Designing a nanobody against ribosome-binding factor A

The target, ribosome-binding factor A from a Cloacimonadota bacterium: MSSIRIMRLQKELGRLFNAVINNKIRDPRLQWISFSAIKLSSDMQYAKVYFTFMNEKETPESLTKLLTRSSGVFKKEIATAKMMRIIPELTFIYDSVEEEAGKLDKIFAKIEKEKKDY

The starting nanobody: QVQLVESGGGLVQAGGSLTLSCVASGRTFSSLVMGWFRQAPGKEREFVAAIKSNTNPTNYADSVKGRFTISRDDAKNTVYLQMNSLKPEETAVYYCAAASRLRGPFSAKSFDYWGQGTQVTVSS

Here is the predicted structure of the unmutated complex.
């Protein structure tokens, strides 16, 4: 589905966005975020921006709101880098892959226990 | 795979200073979150400090804020812990740690790679 060019652009956007967090964002609540993947729509007008974070106090919901309010900084950096003709709208999404992997581990453990009981 | 080797531990008088170093090898150092932990006898390994990248940010346990400084030199693949105004209760094995992903709390379970540890002993 995605072309090699779209996949490369998504990876380069990820690197850019991580650089923006590290170098352009002053809010201390956002400084411990990392962007794990960026998925562009086929017409490149929308981007899903997946993130993880290291923090004790913040939640996925609170950081999603803060990131959304900071969308302009990310869009400006895309424009400055001249990476895209159309600057996409950004939707920030918490990457819960670790949580989903844990659910699978519990499912496998349950299946193994049930097999032994038969 | 990442290997971490600490050095710089030793005996120091209370109020004294000590600098720990940790050299990393394997994966690209600049992509790792680096941290320091410590474990006193009979206690759990506790968070001391973490640093995300050369330009920012750092995080410190409340007990060491203002006295300890974490830093890194990506050209040398090295992370440092400068410890000033040391207290006897800070006697512990100090561990260098690295995380390949920013995920979870500032605790041992969030860090993937560990050094062997270096002993710091603070005498009164």
């Amino acid at each position: 589905m995605s072309s090699i060019r779209i996949m490369r652009l998504q990876k380069e956007l990820g690197r850019l966005f991580n650089a923006v967090i590290n170098n352009k964002i002053r809010d201390p609540r956002l400084q411990w975020i990392s962007f794990s993947a960026i998925k562009l729509s086929s017409d490149m007008q929308y981007a899903k921006v997946y993130f993880t974070f290291m923090n004790e106090k913040e939640t996925p919901e609170s950081l999603t709101k803060l990131l959304t309010r900071s969308s302009g900084v990310f869009k400006k950096e895309i424009a400055t880098a001249k990476m895209m003709r159309i600057i996409p709208e950004l939707t920030f999404i918490y990457d819960s892959v670790e949580e989903e992997a844990g659910k699978l581990d519990k499912i496998f453990a349950k299946i193994e226990k049930e097999k032994k009981d038969y | 795979q990442v290997q971490l080797v600490e050095s710089g531990g030793g005996l120091v008088q209370a109020g004294g200073s000590l600098t720990l170093s940790c050299v990393a090898s394997g994966r690209t150092f600049s992509s790792l979150v680096m941290g320091w932990f410590r474990q006193a006898p009979g206690k759990e390994r506790e968070f001391v400090a973490a640093i995300k990248s050369n330009t920012n940010p750092t995080n410190y346990a409340d007990s060491v804020k203002g006295r300890f400084t974490i830093s890194r030199d990506d050209a040398k693949n090295t992370v440092y812990l400068q410890m000033n105004s040391l207290k006897p209760e800070e006697t512990a094995v100090y561990y260098c740690a690295a995380a390949s992903r920013l995920r979870g709390p500032f605790s041992a379970k969030s860090f993937d790679y560990w050094g062997q540890g270096t002993q710091v002993t603070v005498s009164s």

The site on the target includes Asn22, the stretch from Gln31 to Ser34, a strand and loop from Thr52 to Glu56, and the acidic Asp95 and Glu98. The binder meets it mainly with CDR2 and CDR3. Numbering runs sequentially along each chain, not by an antibody scheme. All structures and binding outcomes here are computer predictions, not laboratory measurements.

Each variant makes swaps in the binder and is compared with the current lead, initially the starting nanobody.

Are S31L, T55S and P57V together harmful or helpful?

Prediction: helpful, apparently. In CDR2, Ser55 settles against the target's Asn22, which threonine only grazed, and Val57 covers the target's Gln31 and Trp32 as proline did. The binder's Val33, Ala50 and Asn59 also close in on Trp32, while position 31 in CDR1 makes no steady contact either way. Fuller burial of the tryptophan may explain the gain, though no single swap can be credited. All three carry forward.

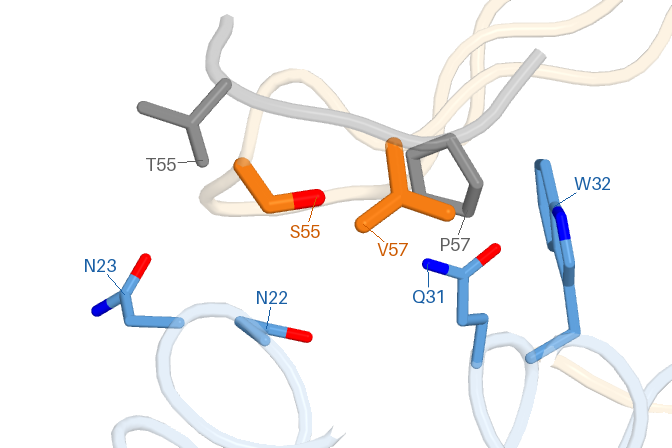
P57V and T55S near the target's Asn22, Gln31 and Trp32, with old side chains gray, new ones orange and target residues blue. Only one of the repeated predictions is pictured each time, with dashes for its possible hydrogen bonds; the text follows the consensus of the predictions, so the two can differ.

Does the G104R and S107G variant hold the target more tightly?

Prediction: seemingly not; its grip loosens sharply. In CDR3, Arg104 reaches the target's Phe53 and Pro60 but drops glycine's backbone hydrogen bond to Asn55. The binder's Leu102 and Arg103 lose hydrogen bonds too. Position 107 makes no steady contact, though glycine there could slacken the loop. Neither swap is kept.

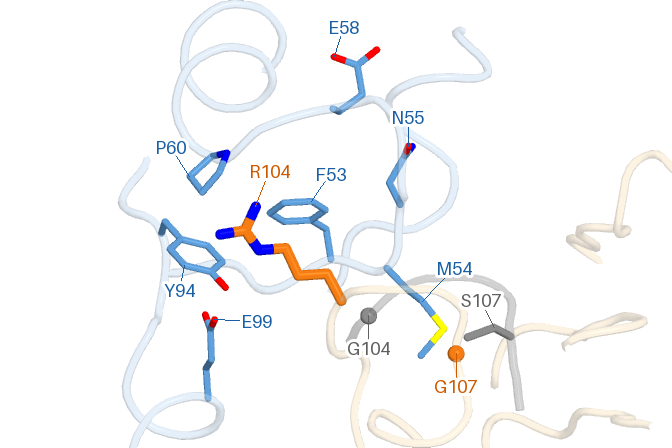
G104R and S107G, with the target's Phe53, Asn55 and Pro60.

Is binding enhanced by V57P with P105S?

Prediction: no, diminished. Restored Pro57 still meets the target's Gln31 and Trp32, but the binder's Val33 and Ala50 leave that tryptophan. In CDR3, Ser105 only brushes the target's Glu56, where proline rested. Either loss could matter, and the lead stands.

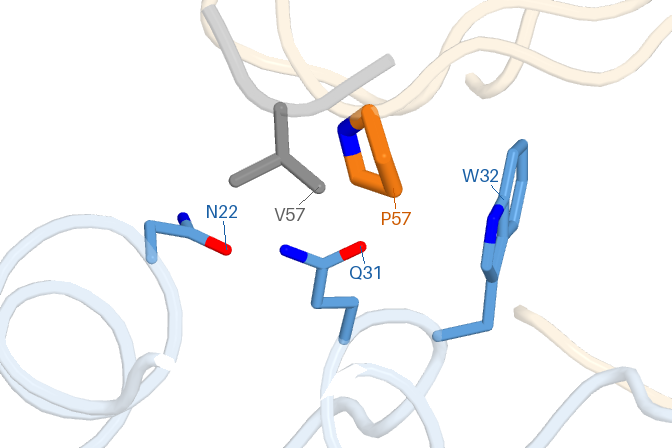
V57P beside the target's Gln31 and Trp32.

Does the S53L and P105S variant outperform the current lead?

Prediction: yes, it outperforms, and both swaps carry forward. The contacts do not readily explain why. Leu53 in CDR2 gives up serine's faint touch on the target's Asn22, and Ser105 again only skims Glu56. The binder's Arg103 gains a backbone hydrogen bond to the target's Phe53, but other packing is lost. Since P105S appears here too, suspicion for the previous setback leans toward V57P.

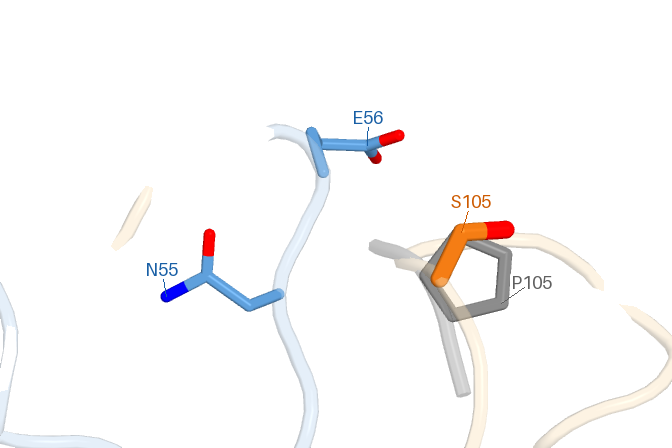
P105S beside the target's Asn55 and Glu56.

Would G104R alone improve on the current lead?

Prediction: yes, an improvement, and it is kept. Arginine trades glycine's backbone bond to the target's Asn55 for contact with Phe53 and Pro60, surfaces that suit its long hydrocarbon stem. The binder's Val33 and Leu102 gain contact with the target's Met54, although other CDR3 backbone bonds lapse. The earlier setback with G104R may therefore reflect S107G, or the different residues then at binder positions 53 and 105.

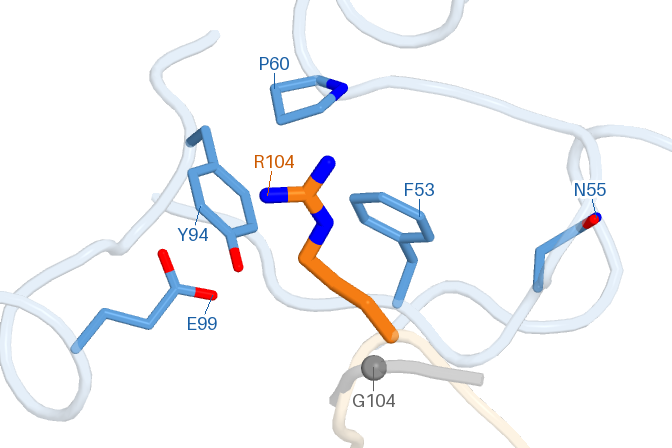
G104R with the target's Phe53, Asn55 and Pro60.

Is V33Y with F106I harmful or helpful?

Prediction: very harmful, apparently. Tyr33 in CDR1 touches the target's Trp32 and Met54, as valine does. Ile106 in CDR3 keeps Met54 and a backbone bond to Glu56 but loses phenylalanine's contact with Trp32, and the binder's Phe111 leaves Met54. A missing ring at 106 or crowding at 33 could be responsible. Both are discarded.

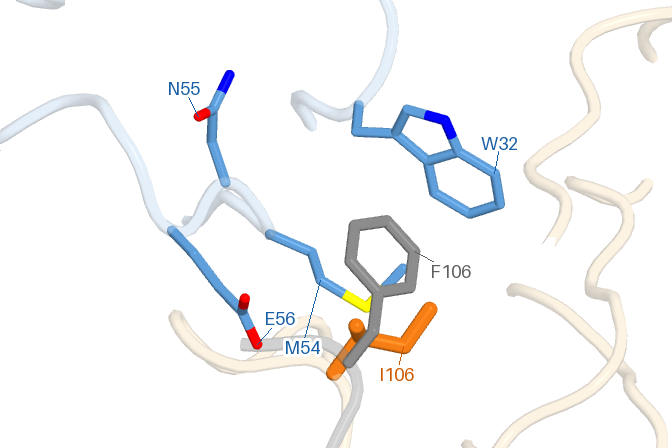
F106I among the target's Trp32, Met54 and Glu56.

Does the R101I, S105G and S110Y variant grip more tightly?

Prediction: seemingly not; its grip loosens. In the lead, Arg101 of CDR3 forms salt bridges with the target's Asp95 and Glu98. Isoleucine merely leans on Glu98, and the binder's Arg103 loses its own bridge there. Gly105 weakens the contact with the target's Glu56, while Tyr110 hardly reaches Met54, like serine before it. Lost charge pairing is a plausible cause, and the lead stays.

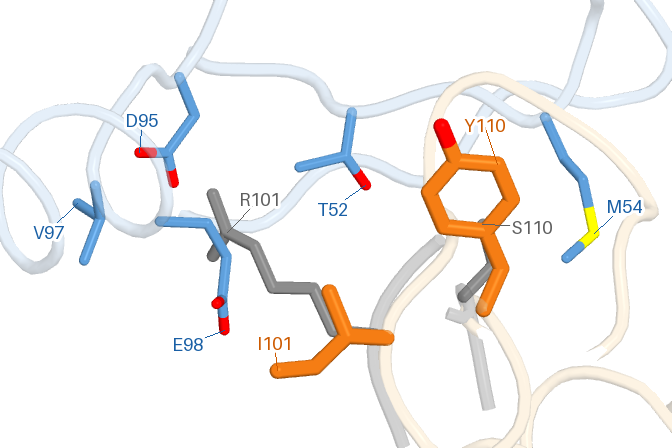
R101I and S110Y, with the target's Met54, Asp95 and Glu98.

Is binding enhanced by F111Y?

Prediction: no, essentially unaltered. Either ring at this CDR3 position lies against the target's Met54, and the added hydroxyl finds no partner on the target. Phenylalanine stays.

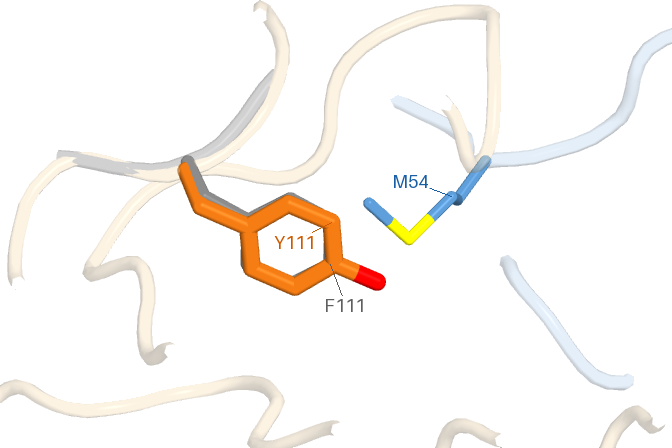
F111Y beside the target's Met54.

Does the R101E and F111L variant outperform the current lead?

Prediction: no, it underperforms. Glu101 forfeits arginine's salt bridges and puts a negative charge near the target's Glu98. Leu111 scarcely reaches the target's Met54, which phenylalanine covered. Repulsion and thinner packing may both contribute, and neither swap is kept.

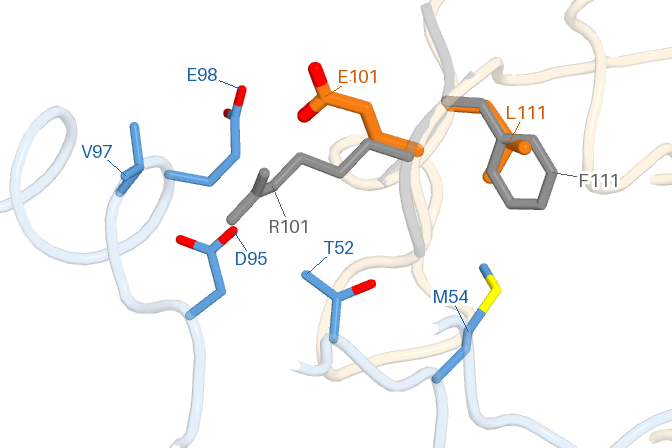
R101E and F111L, with the target's Met54, Asp95 and Glu98.

Would V33W with K52Y be an improvement?

Prediction: no, a large step backward, and both are dropped. The variant has no reliable modelled placement, so its contacts are unknown. In the lead, Lys52 of CDR2 hydrogen-bonds to the target's Asn22 and the backbone of Gln31 and Ile33. Tyrosine is unlikely to reproduce that network, and tryptophan may be too bulky where the binder's Val33 fits against Trp32 and Met54.

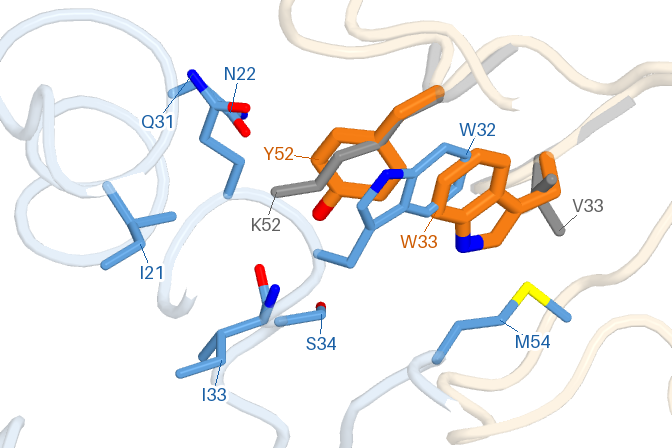
K52Y and V33W laid onto the earlier design's pose, near the target's Asn22, Gln31, Trp32 and Met54.

Are V33T and V57T harmful or helpful?

Prediction: neither, apparently. Threonine resembles valine in shape but carries a hydroxyl. Thr33 keeps the target's Met54 and loses Trp32, while Thr57 keeps valine's contacts and adds a hydrogen bond to the target's Gln31. These effects may cancel. Both valines stay.

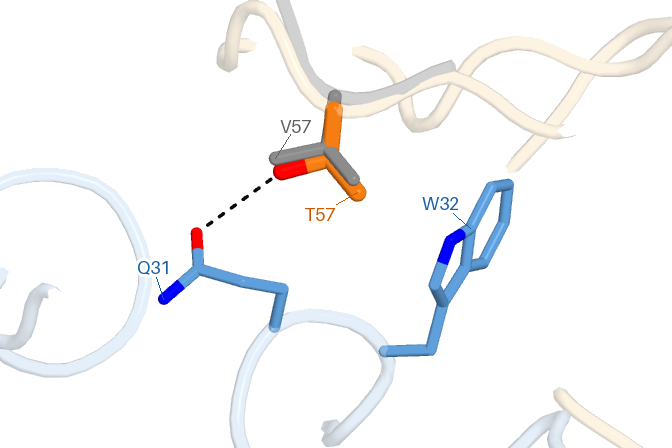
V57T beside the target's Gln31 and Trp32.

Does the L102A variant hold on more tightly?

Prediction: seemingly not; its grip becomes much looser. Leu102 in CDR3 nestles among the target's Ile33, Ser34, Thr52, Phe53 and Met54. Alanine makes only glancing contacts, and the neighbouring Arg101 loses its bonds to the target's Asp95. This lone swap suggests that leucine both fills a hollow and positions the loop. Leucine is retained.

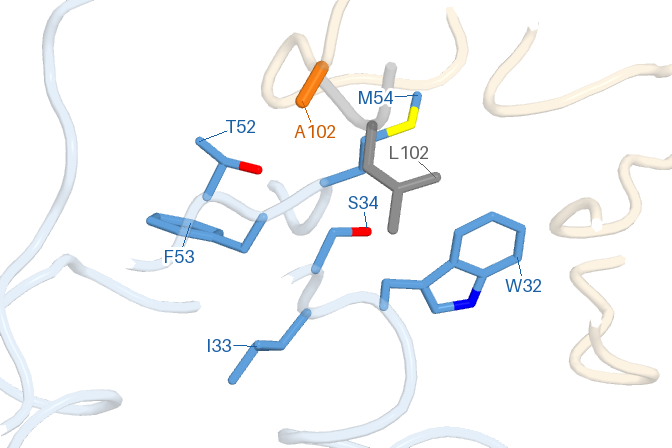
L102A amid the target's Ile33, Ser34, Thr52, Phe53 and Met54.

Is binding enhanced by L102I, R103I and R104M together?

Prediction: no, greatly diminished, with no dependable binding position to inspect. The swaps reshape the leucine, remove the charge Arg103 pairs with the target's Glu98, and replace the arginine lying against Phe53 and Pro60. Their effects cannot be separated, and none is kept.

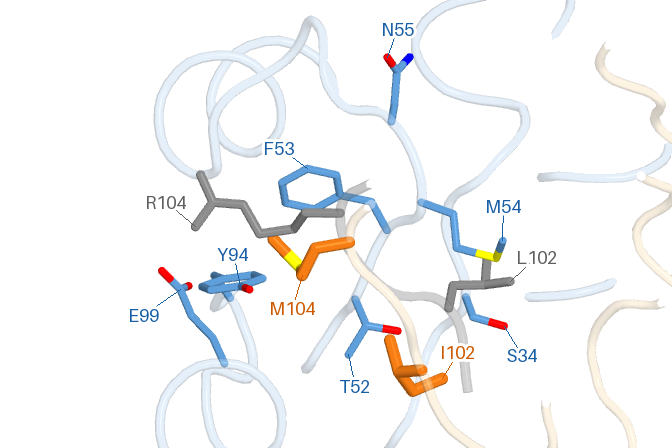
R104M and L102I, with the target's Ser34, Thr52, Phe53 and Met54.

Does the N59Y variant outperform the current lead?

Prediction: no, they perform alike. Asparagine and tyrosine at this CDR2 position both touch the target's Trp32, and CDR3 contacts shuffle without evident benefit. The extra ring seems unnecessary, so Asn59 stays.

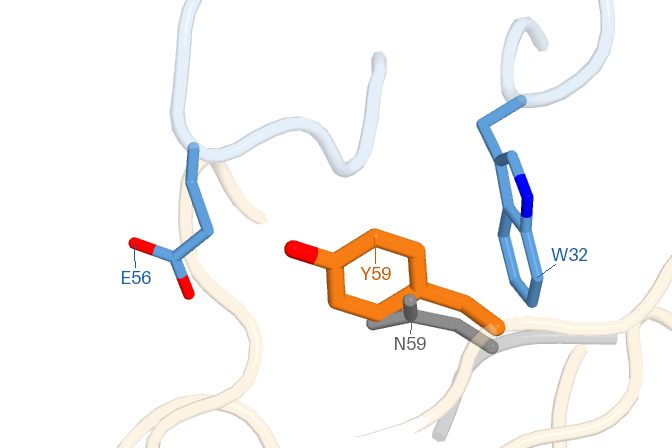
N59Y near the target's Trp32 and Glu56.

Would T58Y be an improvement?

Prediction: no, roughly equal. This CDR2 position only skirts the target's Trp32 with either side chain, probably leaving little to gain. Thr58 stays.

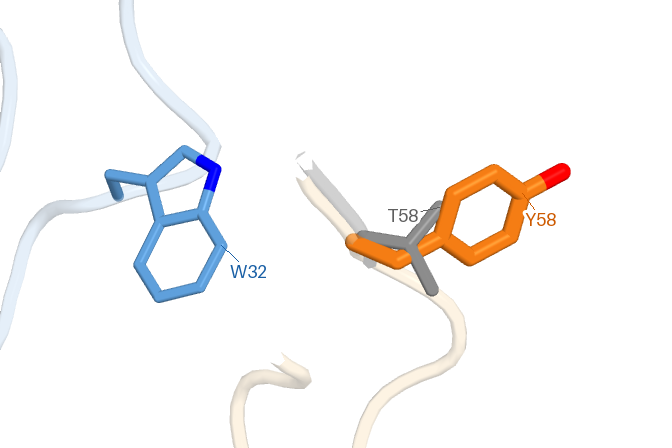
T58Y near the target's Trp32.

Is L102F with F111I harmful or helpful?

Prediction: very harmful, apparently. Phe102 keeps leucine's partners and adds the target's Trp32, but the binder's Arg101 loses its hydrogen bond to the target's Asp95 backbone. Ile111 loses steady contact with the target's Met54. An oversized residue at 102, the lost ring at 111, or both may outweigh the added contact. Neither is kept.

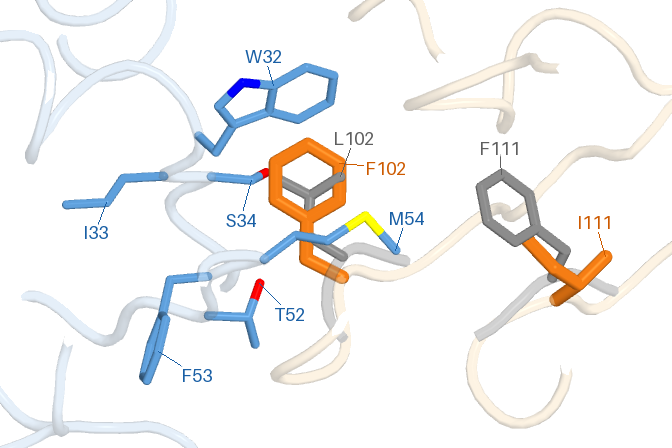
L102F and F111I, with the target's Trp32, Thr52, Phe53 and Met54.

The best design overall carries S31L, S53L, T55S, P57V, G104R and P105S. It is predicted to bind far better than the start, with a confidently modelled interface.

Its sequence: QVQLVESGGGLVQAGGSLTLSCVASGRTFSLLVMGWFRQAPGKEREFVAAIKLNSNVTNYADSVKGRFTISRDDAKNTVYLQMNSLKPEETAVYYCAAASRLRRSFSAKSFDYWGQGTQVTVSS

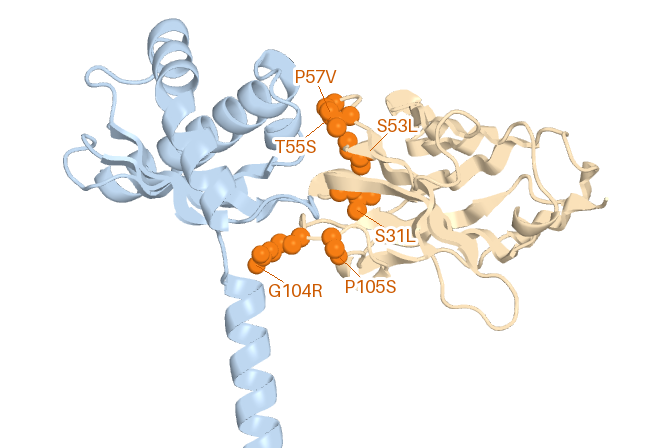
The final complex, with the target pale blue, the binder pale orange and side chains that differ from the start as orange spheres.

The predictions favor a binder that surrounds the target's Trp32 and Met54 with well-fitted side chains: compact ones at binder positions 33 and 57, and aromatic rings at 106 and 111, where tyrosine also serves at 111. Leu102 has the clearest support, filling the space between the target's strands, and Arg104 helps against Phe53 and Pro60 in the final CDR3 setting.

Around that core, they favor Lys52 for hydrogen bonds to the target's Asn22 and nearby backbone, and positive Arg101 and Arg103 facing the acidic Asp95 and Glu98. Tyrosine at binder position 58 or 59 brings no predicted gain. They argue against shrinking Leu102 and, less firmly because those swaps came in groups, against bulky rings at 33, 52 or 102, losing the rings at 106 or 111, and neutral or acidic residues at 101.